Side-chain substitutions in a minibinder against a bacterial DUF1364 protein

A lone tryptophan, set in a helix near the C-terminal strand, marked the binding site on the target, a bacterial DUF1364 domain-containing protein. The starting design, an 83-residue minibinder, paired its first strand with that strand and laid its helices against the neighbouring surface.

Target sequence: MNKIRRSARGKMCTLQLFPHCSNDTETTVLCHLNTSRKGMALKSLDYFAVYGCHDCHNVIDGRVKTDIPKEEIYRCQLRALERTWSQLINDGLITINTKVS

Starting binder: GKYSVEVTIKAEDGKEEKKGEAVYESKEKMLEAGNEILDKVYDELGISLSPEERKAQYERFKKMSSTAEALLALLEFYKKLNQ

Computed backbone of the complex, before any changes:
Amino acid sequence: MNKIRRSARGKMCTLQLFPHCSNDTETTVLCHLNTSRKGMALKSLDYFAVYGCHDCHNVIDGRVKTDIPKEEIYRCQLRALERTWSQLINDGLITINTKVS
Amino acid sequence: GKYSVEVTIKAEDGKEEKKGEAVYESKEKMLEAGNEILDKVYDELGISLSPEERKAQYERFKKMSSTAEALLALLEFYKKLNQ
């Protein structure tokens, strides 16, 4: 996981929760996703995380108030997951092997 | 023939660690299973989708080419992590 976490350095923010998003690549970290479901601990799912700038990270963690509807934030998180995984695959940090047998 | 998908992740020391695998009777069956897994992911995220929104999301996953296969294997991987 540390190699995946360090891969966030310099990456573009995938959350892009405007108007909060700074898209400041110097602040990009691996952000664990949050859900509305009680009892679910997304941090225990180390791969359920996205590249997000400092400001978007604060929004999804609930540290900053927002007028963005919660449903929209969750959709942005799913899109961000897809984009982050695409980058991890392209960078060779995650490998998918397929066979027809 | 069967269609198998395996997910591996490179650890800090450069070793590959297998994190998930799935085998399907065909690529078609893989895509059908992926739709079910996507619904489960939406439920885990607390996302409520209309039928139109759900269809659009599935079509987007299908257009992600080889990453669609990766995302389906990842979603199966999520099922194992939730056990």
């Amino acid at each position: 996981m540390n190699k995946i976490r360090r891969s966030a350095r310099g990456k573009m923010c995938t959350l892009q929760l405007f108007p909060h998003c700074s898209n400041d690549t110097e602040t990009t970290v691996l952000c664990h996703l949050n859900t509305s479901r009680k009892g679910m601990a997304l941090k225990s799912l180390d791969y359920f995380a996205v590249y997000g700038c400092h400001d978007c990270h604060n929004v999804i963690d609930g540290r900053v108030k927002t007028d963005i509807p919660k449903e929209e934030i969750y959709r942005c998180q799913l899109r961000a997951l897809e984009r982050t995984w695409s980058q991890l695959i392209n960078d060779g940090l995650i490998t998918i092997n397929t066979k027809v047998s | 023939g069967k269609y198998s998908v395996e997910v591996t992740i490179k650890a800090e020391d450069g070793k590959e660690e297998k994190k998930g695998e799935a085998v399907y009777e065909s690529k078609e069956k893989m895509l059908e299973a992926g739709n079910e897994i996507l619904d489960k992911v939406y439920d885990e995220l607390g996302i409520s989708l209309s039928p139109e929104e759900r269809k659009a999301q599935y079509e987007r996953f299908k257009k992600m080419s080889s990453t669609a296969e990766a995302l389906l294997a990842l979603l199966e991987f999520y099922k194992k992590l939730n056990q």

All structures and binding effects were computed, and none was measured in a laboratory. Each step modified the best binder so far, called the template.

Step 1 assessed Glu6 to Tyr with Ser48 to His; the binder was predicted to perform about like the template, which was retained. Tyr6 kept the backbone hydrogen bond to target Asn97 and added packing against it, while loop position 48 remained peripheral. Strand pairing uses main-chain atoms, which may explain the tolerance.

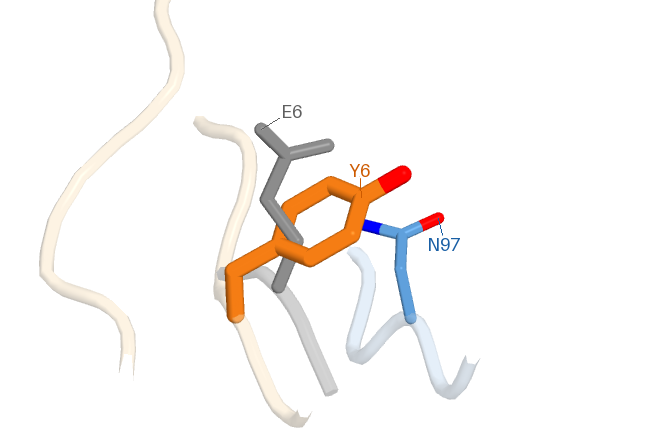
Glu6 to Tyr beside target Asn97, with the old side chain gray, the new one orange and the target residue blue. Each close-up shows one of several predicted models, with close polar atoms joined by dashes; some don't hold up in repeat predictions, and the text doesn't count them.

In step 2, Glu53 to Asp and Leu74 to Thr probably left binding about as tight, by the prediction, and neither was kept. The shorter Asp53 lost the salt bridge to target Arg75, suggesting that it was dispensable. Thr74, in the third helix, still met target Trp85 and also reached Tyr47.

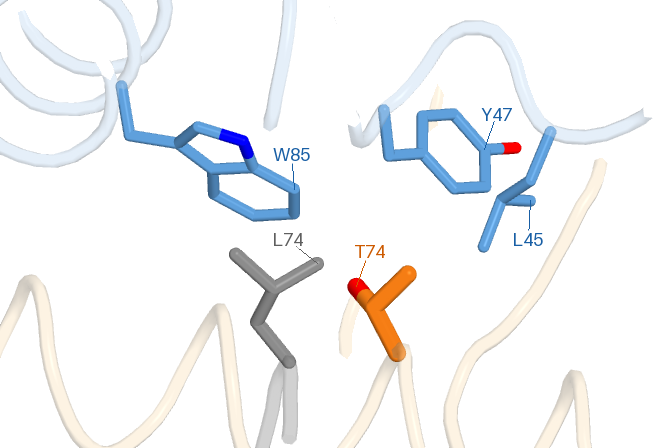
Leu74 to Thr near target Leu45, Tyr47 and Trp85.

The step 3 mutant, Leu45 to Phe with Thr67 to Val, was expected to bind more avidly and became the template. In the first helix, Phe45 kept contact with target Thr35 and Leu78 and traded Phe48 for Tyr74, a plausible aromatic partner. Val67 settled against target Ser86, which threonine had only grazed. Either substitution could have supplied the gain.

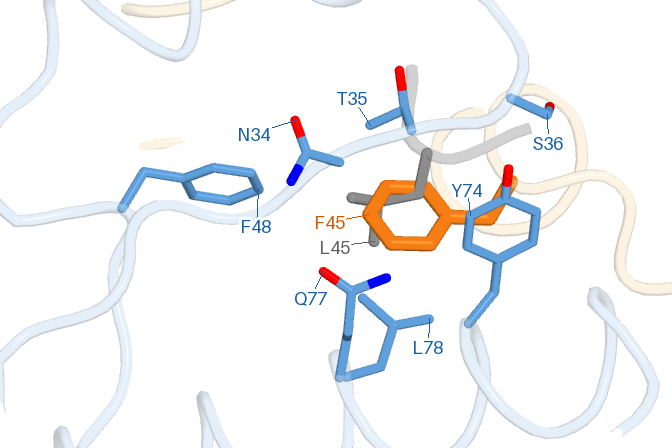
Leu45 to Phe among target Thr35, Phe48, Tyr74 and Leu78.

With Val7 to Ala, Gly34 to Ala and Leu71 to Met in step 4, predicted binding strengthened, and all three were carried forward. The flexible Met71 retained target Leu81 and reached Trp85, which the shortened residue 7 no longer touched. Ala34 made no lasting target contact but may have stabilized the first helix.

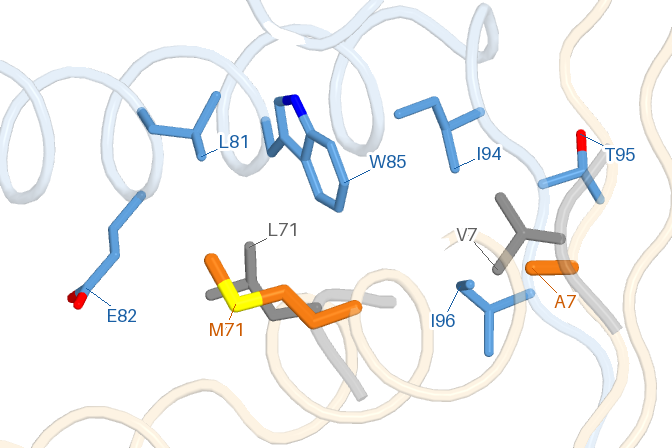
Leu71 to Met and Val7 to Ala near target Leu81, Trp85 and Ile96.

In terms of modelled binding, Val5 to Leu, Phe45 to Leu and Met71 to Ile made the step 5 binder far inferior to the template. Leu45 held only target Thr35 and Tyr74 from the ring's broad footprint, and the β-branched Ile71 lost target Leu81 and Trp85. Position 5 stayed marginal, so lost helical packing was the likelier cause.

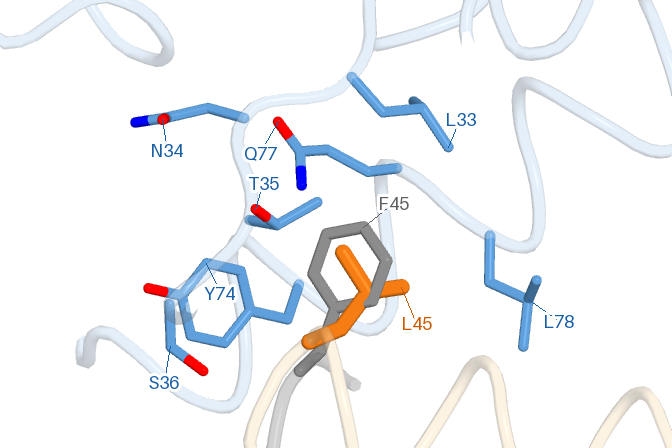
Phe45 to Leu among target Asn34, Thr35, Tyr74 and Leu78.

In step 6, Ala11 to Asp, Asp43 to Glu and Ser66 to Lys together appeared detrimental to predicted binding. Glu43 lost the salt bridge and hydrogen bond that aspartate had made with target Arg37, despite carrying the same charge. Lys66 added contacts with target Ile96, apparently without compensating, and Asp11 only skimmed target Lys3.

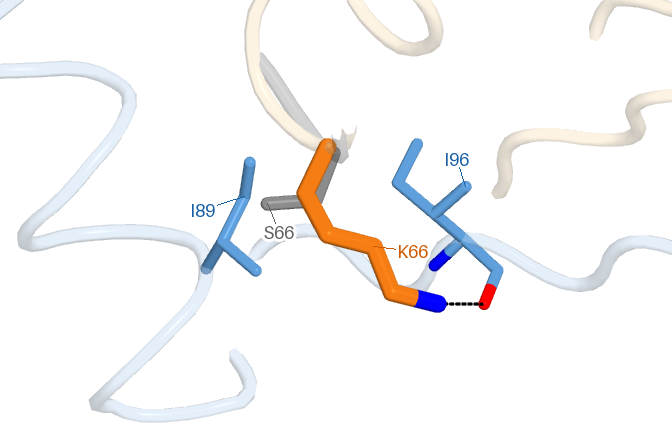
Ser66 to Lys beside target Ile89 and Ile96.

Step 7 assessed Ala7 to Gly with Glu44 to Ile; the binder was computed to underperform the template. Glu44 had rested on target Leu42 and hydrogen-bonded through its backbone to target Ser36, whereas isoleucine did neither. Gly7 changed little at the interface but may have loosened the strand.

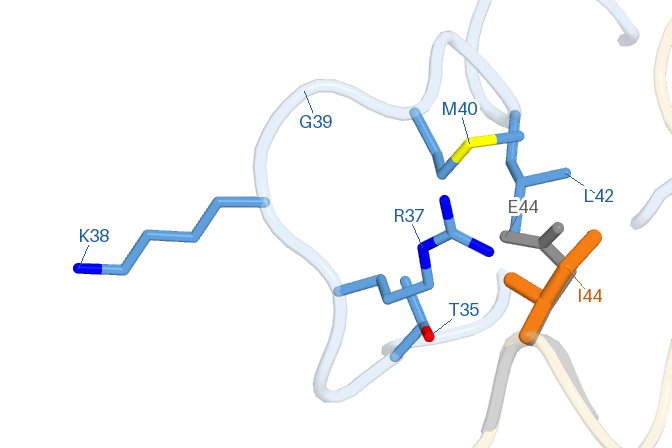
Glu44 to Ile near target Thr35, Arg37 and Leu42.

In step 8, Ala11 to Asp and Met64 to Asn probably tightened binding, as modelled, and both entered the template. In the loop before the third helix, Asn64 formed a hydrogen bond to target Ser86, a hydroxyl-bearing residue that methionine had scarcely reached. Asp11 again only brushed target Lys3, making Asn64 the more plausible contributor, although it was not tested alone.

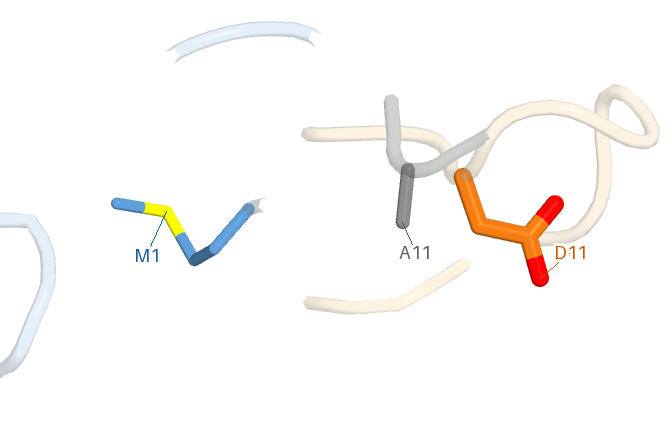
Ala11 to Asp beside target Met1.

The step 9 mutant, combining Val5 to Leu, Asp11 to Ile and Tyr42 to Leu, was expected to bind far less avidly than the template. Ile11 gained a backbone hydrogen bond to target Lys3, Leu42 still met target Leu78, and Leu5 remained peripheral. These contacts did not explain the drop, though binder Val41 also lost target Phe48 and Leu78.

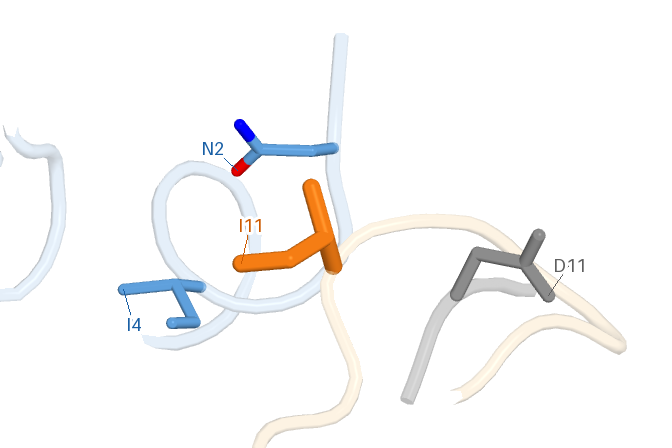
Asp11 to Ile near target Asn2 and Ile4.

With Tyr3 to Asp, Val5 to His and Ile47 to Gln in step 10, predicted binding fell sharply. Tyr3 had covered target Thr98 and Val100, and binder Ile47 had lain against target Glu71, Tyr74 and Arg75. Polar replacements may have undermined both patches, but the mutant could not be placed reliably on the target, leaving its contacts unknown.

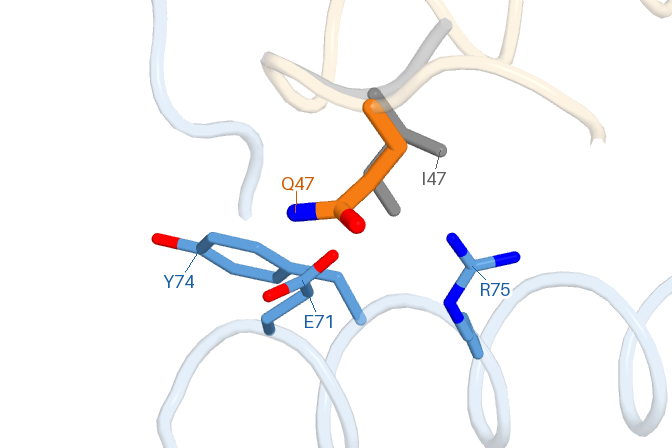
Ile47 to Gln with target Glu71, Tyr74 and Arg75.

For computed binding, Ala7 to Leu, Tyr42 to Val and Ser66 to Lys made the step 11 binder inferior to the template. Leu7 reached target Trp85, Ile94 and Ile96, and Lys66 stayed on target Ile89. However, the small Val42 nearly lost target Leu78, and binder Val41 also withdrew, suggesting weaker packing along the first helix.

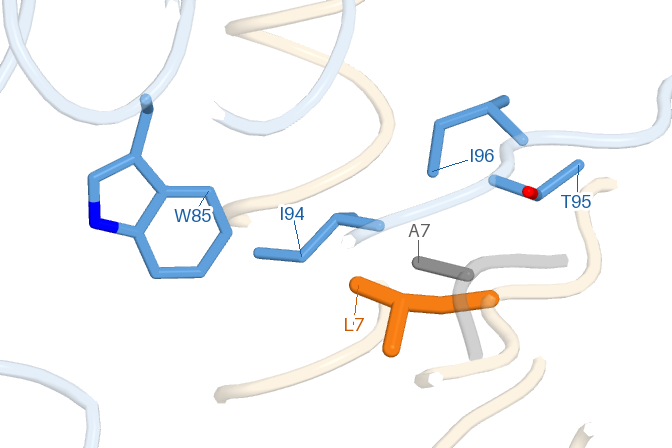
Ala7 to Leu among target Trp85, Ile94 and Ile96.

In step 12, Ser4 to Thr, Glu6 to His and Leu74 to Val appeared harmful to modelled binding. Both strand positions kept their backbone pairing, while Val74 lost target Ile94 and a backbone hydrogen bond to target Tyr47. The similarly sized threonine had been tolerated on an earlier template, so size alone was an incomplete explanation.

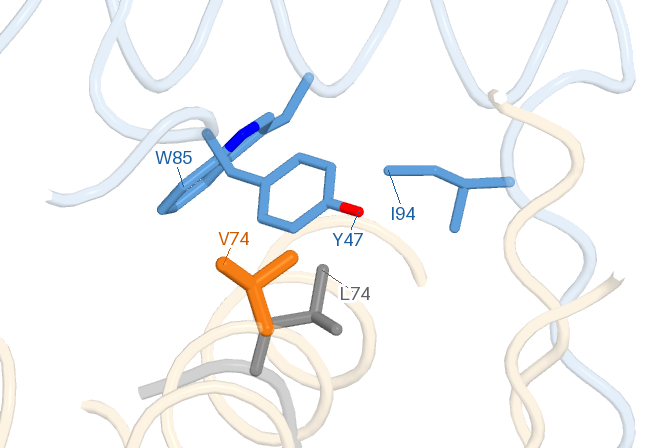
Leu74 to Val near target Tyr47, Trp85 and Ile94.

Step 13 assessed Ala7 to Leu with Thr8 to Ser; the binder was predicted to fall short of the template. Leu7 again reached target Trp85, Ile94 and Ile96, and Ser8 stayed paired with target Thr95, but binder Ile9, Val41 and Asn64 lost contacts. Extra bulk may have shifted the binder, or serine may have supported the strand less well.

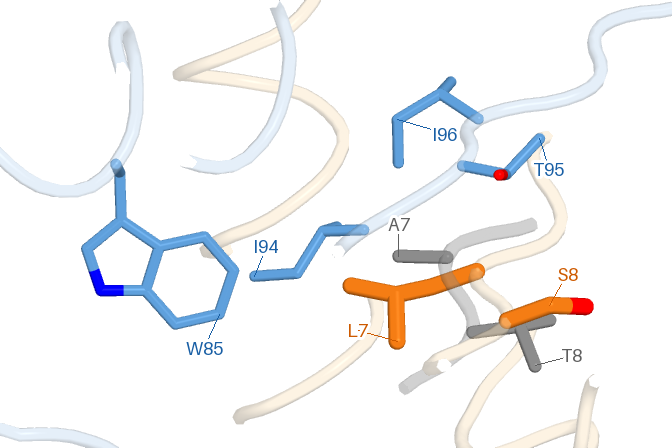
Ala7 to Leu and Thr8 to Ser beside target Trp85, Ile94, Thr95 and Ile96.

In step 14, Glu6 to Ser and Glu53 to Val left predicted binding much weaker. Ser6 remained paired with target Asn97, while Val53, in the second helix, lost the salt bridge to target Arg75. Aspartate had lost that bridge without evident cost, so removal of negative charge or valine's poor helix propensity seemed likelier explanations.

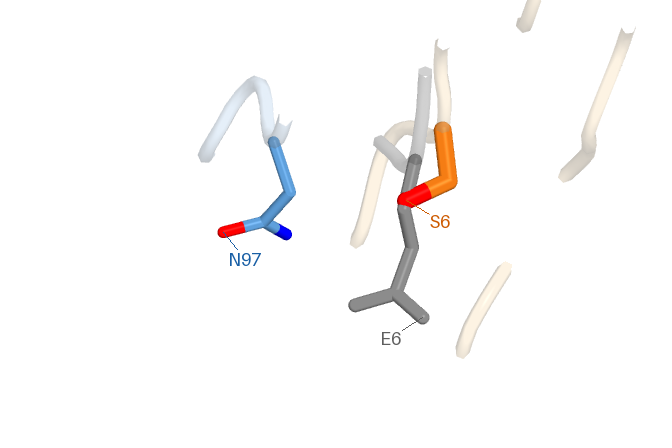
Glu6 to Ser beside target Asn97.

The step 15 mutant, Arg60 to Trp with Val67 to Trp, was expected to bind far less avidly. Both rings pressed against target Glu82, which lost its salt bridge with Arg60, and position 67 exchanged target Ser86 for Trp85. Crowding a carboxylate while removing its partner was plausibly costly, even though the repulsion between Arg60 and target Arg79 disappeared.

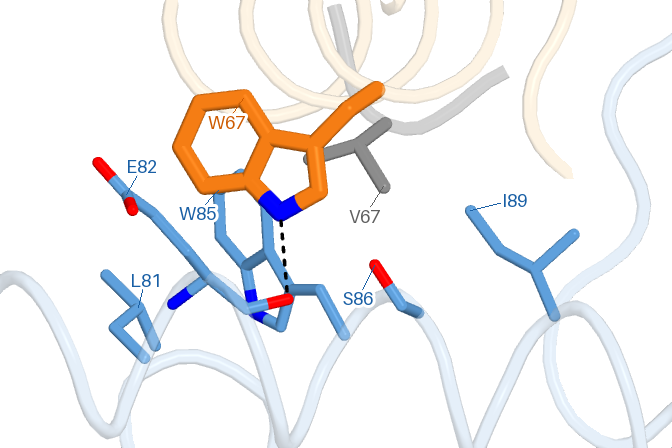
Val67 to Trp among target Glu82, Trp85 and Ser86.

With Ala7 to Ser and Phe45 to Leu in step 16, the binder was modelled as binding much less avidly. Ser7, like alanine, hardly engaged the target, but Leu45 gave up target Asn34 and Phe48. This echoed step 5 and suggested that the site preferred the broader ring.

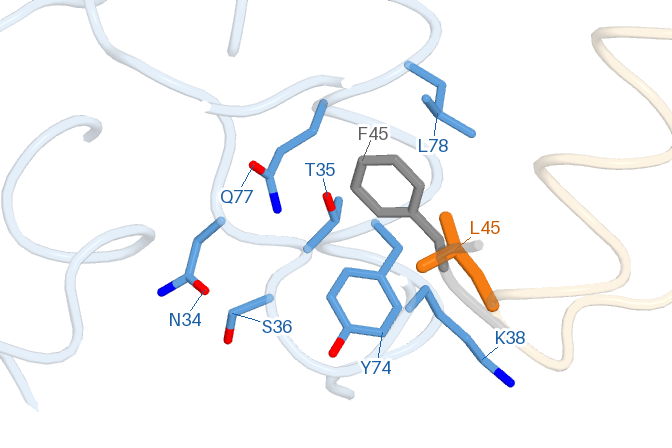
Phe45 to Leu near target Asn34, Thr35, Tyr74 and Leu78.

In terms of predicted binding, Asp39 to Thr, Val41 to Leu and Leu72 to Ala made the step 17 binder superior to the template, and all were kept. Leu41 retained target Phe48 and Leu78 but released Leu42, while binder Leu38 and Tyr42 gained target Glu82 and Arg75, respectively. Positions 39 and 72 had no persistent target contact before or after. The first helix may have seated better, though no single substitution could be credited.

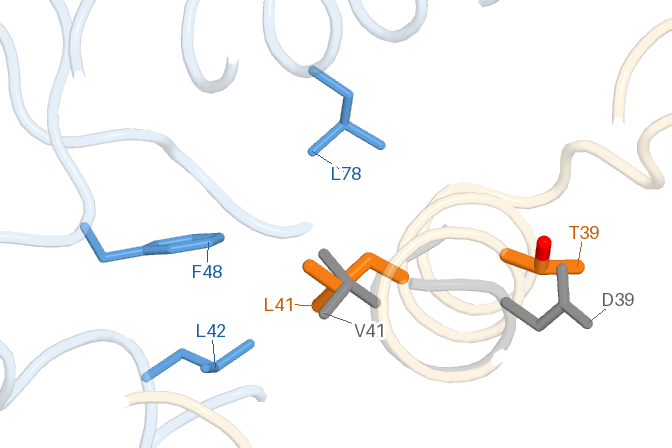
Val41 to Leu and Asp39 to Thr with target Leu42, Phe48 and Leu78.

This design, carrying the substitutions from steps 3, 4, 8 and 17, was the best overall. It was predicted to bind far better than the starting design, with a confidently modelled interface.

Final binder: GKYSVEATIKDEDGKEEKKGEAVYESKEKMLEAANEILTKLYDEFGISLSPEERKAQYERFKKNSSVAEAMAALLEFYKKLNQ

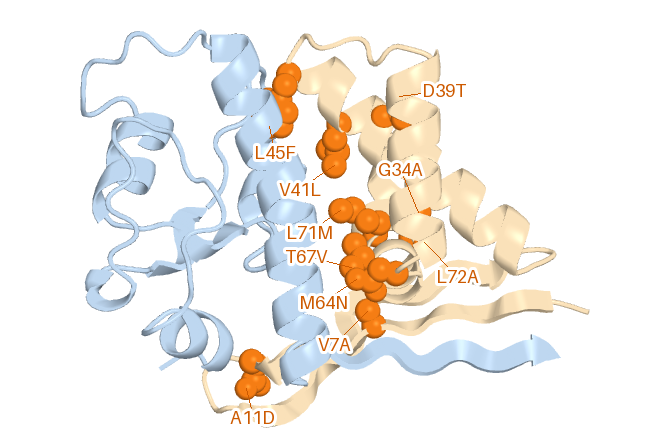
The final complex, with the target pale blue, the binder pale orange and side chains differing from the start as orange spheres.

Overall, the predictions favored a binder strand paired with target Thr95 to Ser101, with Tyr3 and Ile9 supplying hydrophobic contacts and a small alanine at position 7. Around target Tyr74 and Leu78, they favored large nonpolar or aromatic side chains, supplied by binder Leu41, Tyr42, Phe45 and Ile47. Target Trp85 was suited by the nonpolar Met71 and Leu74, target Ser86 by a hydrogen bond from Asn64 beside a compact Val67, and target Glu82 and Arg75 by opposite charges at binder positions 60 and 53.

The predictions disfavored designs that shrank binder positions 42 or 45, made positions 3 and 47 polar, placed β-branched residues at 53 or 71, or crowded target Glu82 with tryptophans. Because substitutions always came in groups, these preferences remained inferences. Added contacts, such as those of Leu7, did not by themselves improve predicted binding.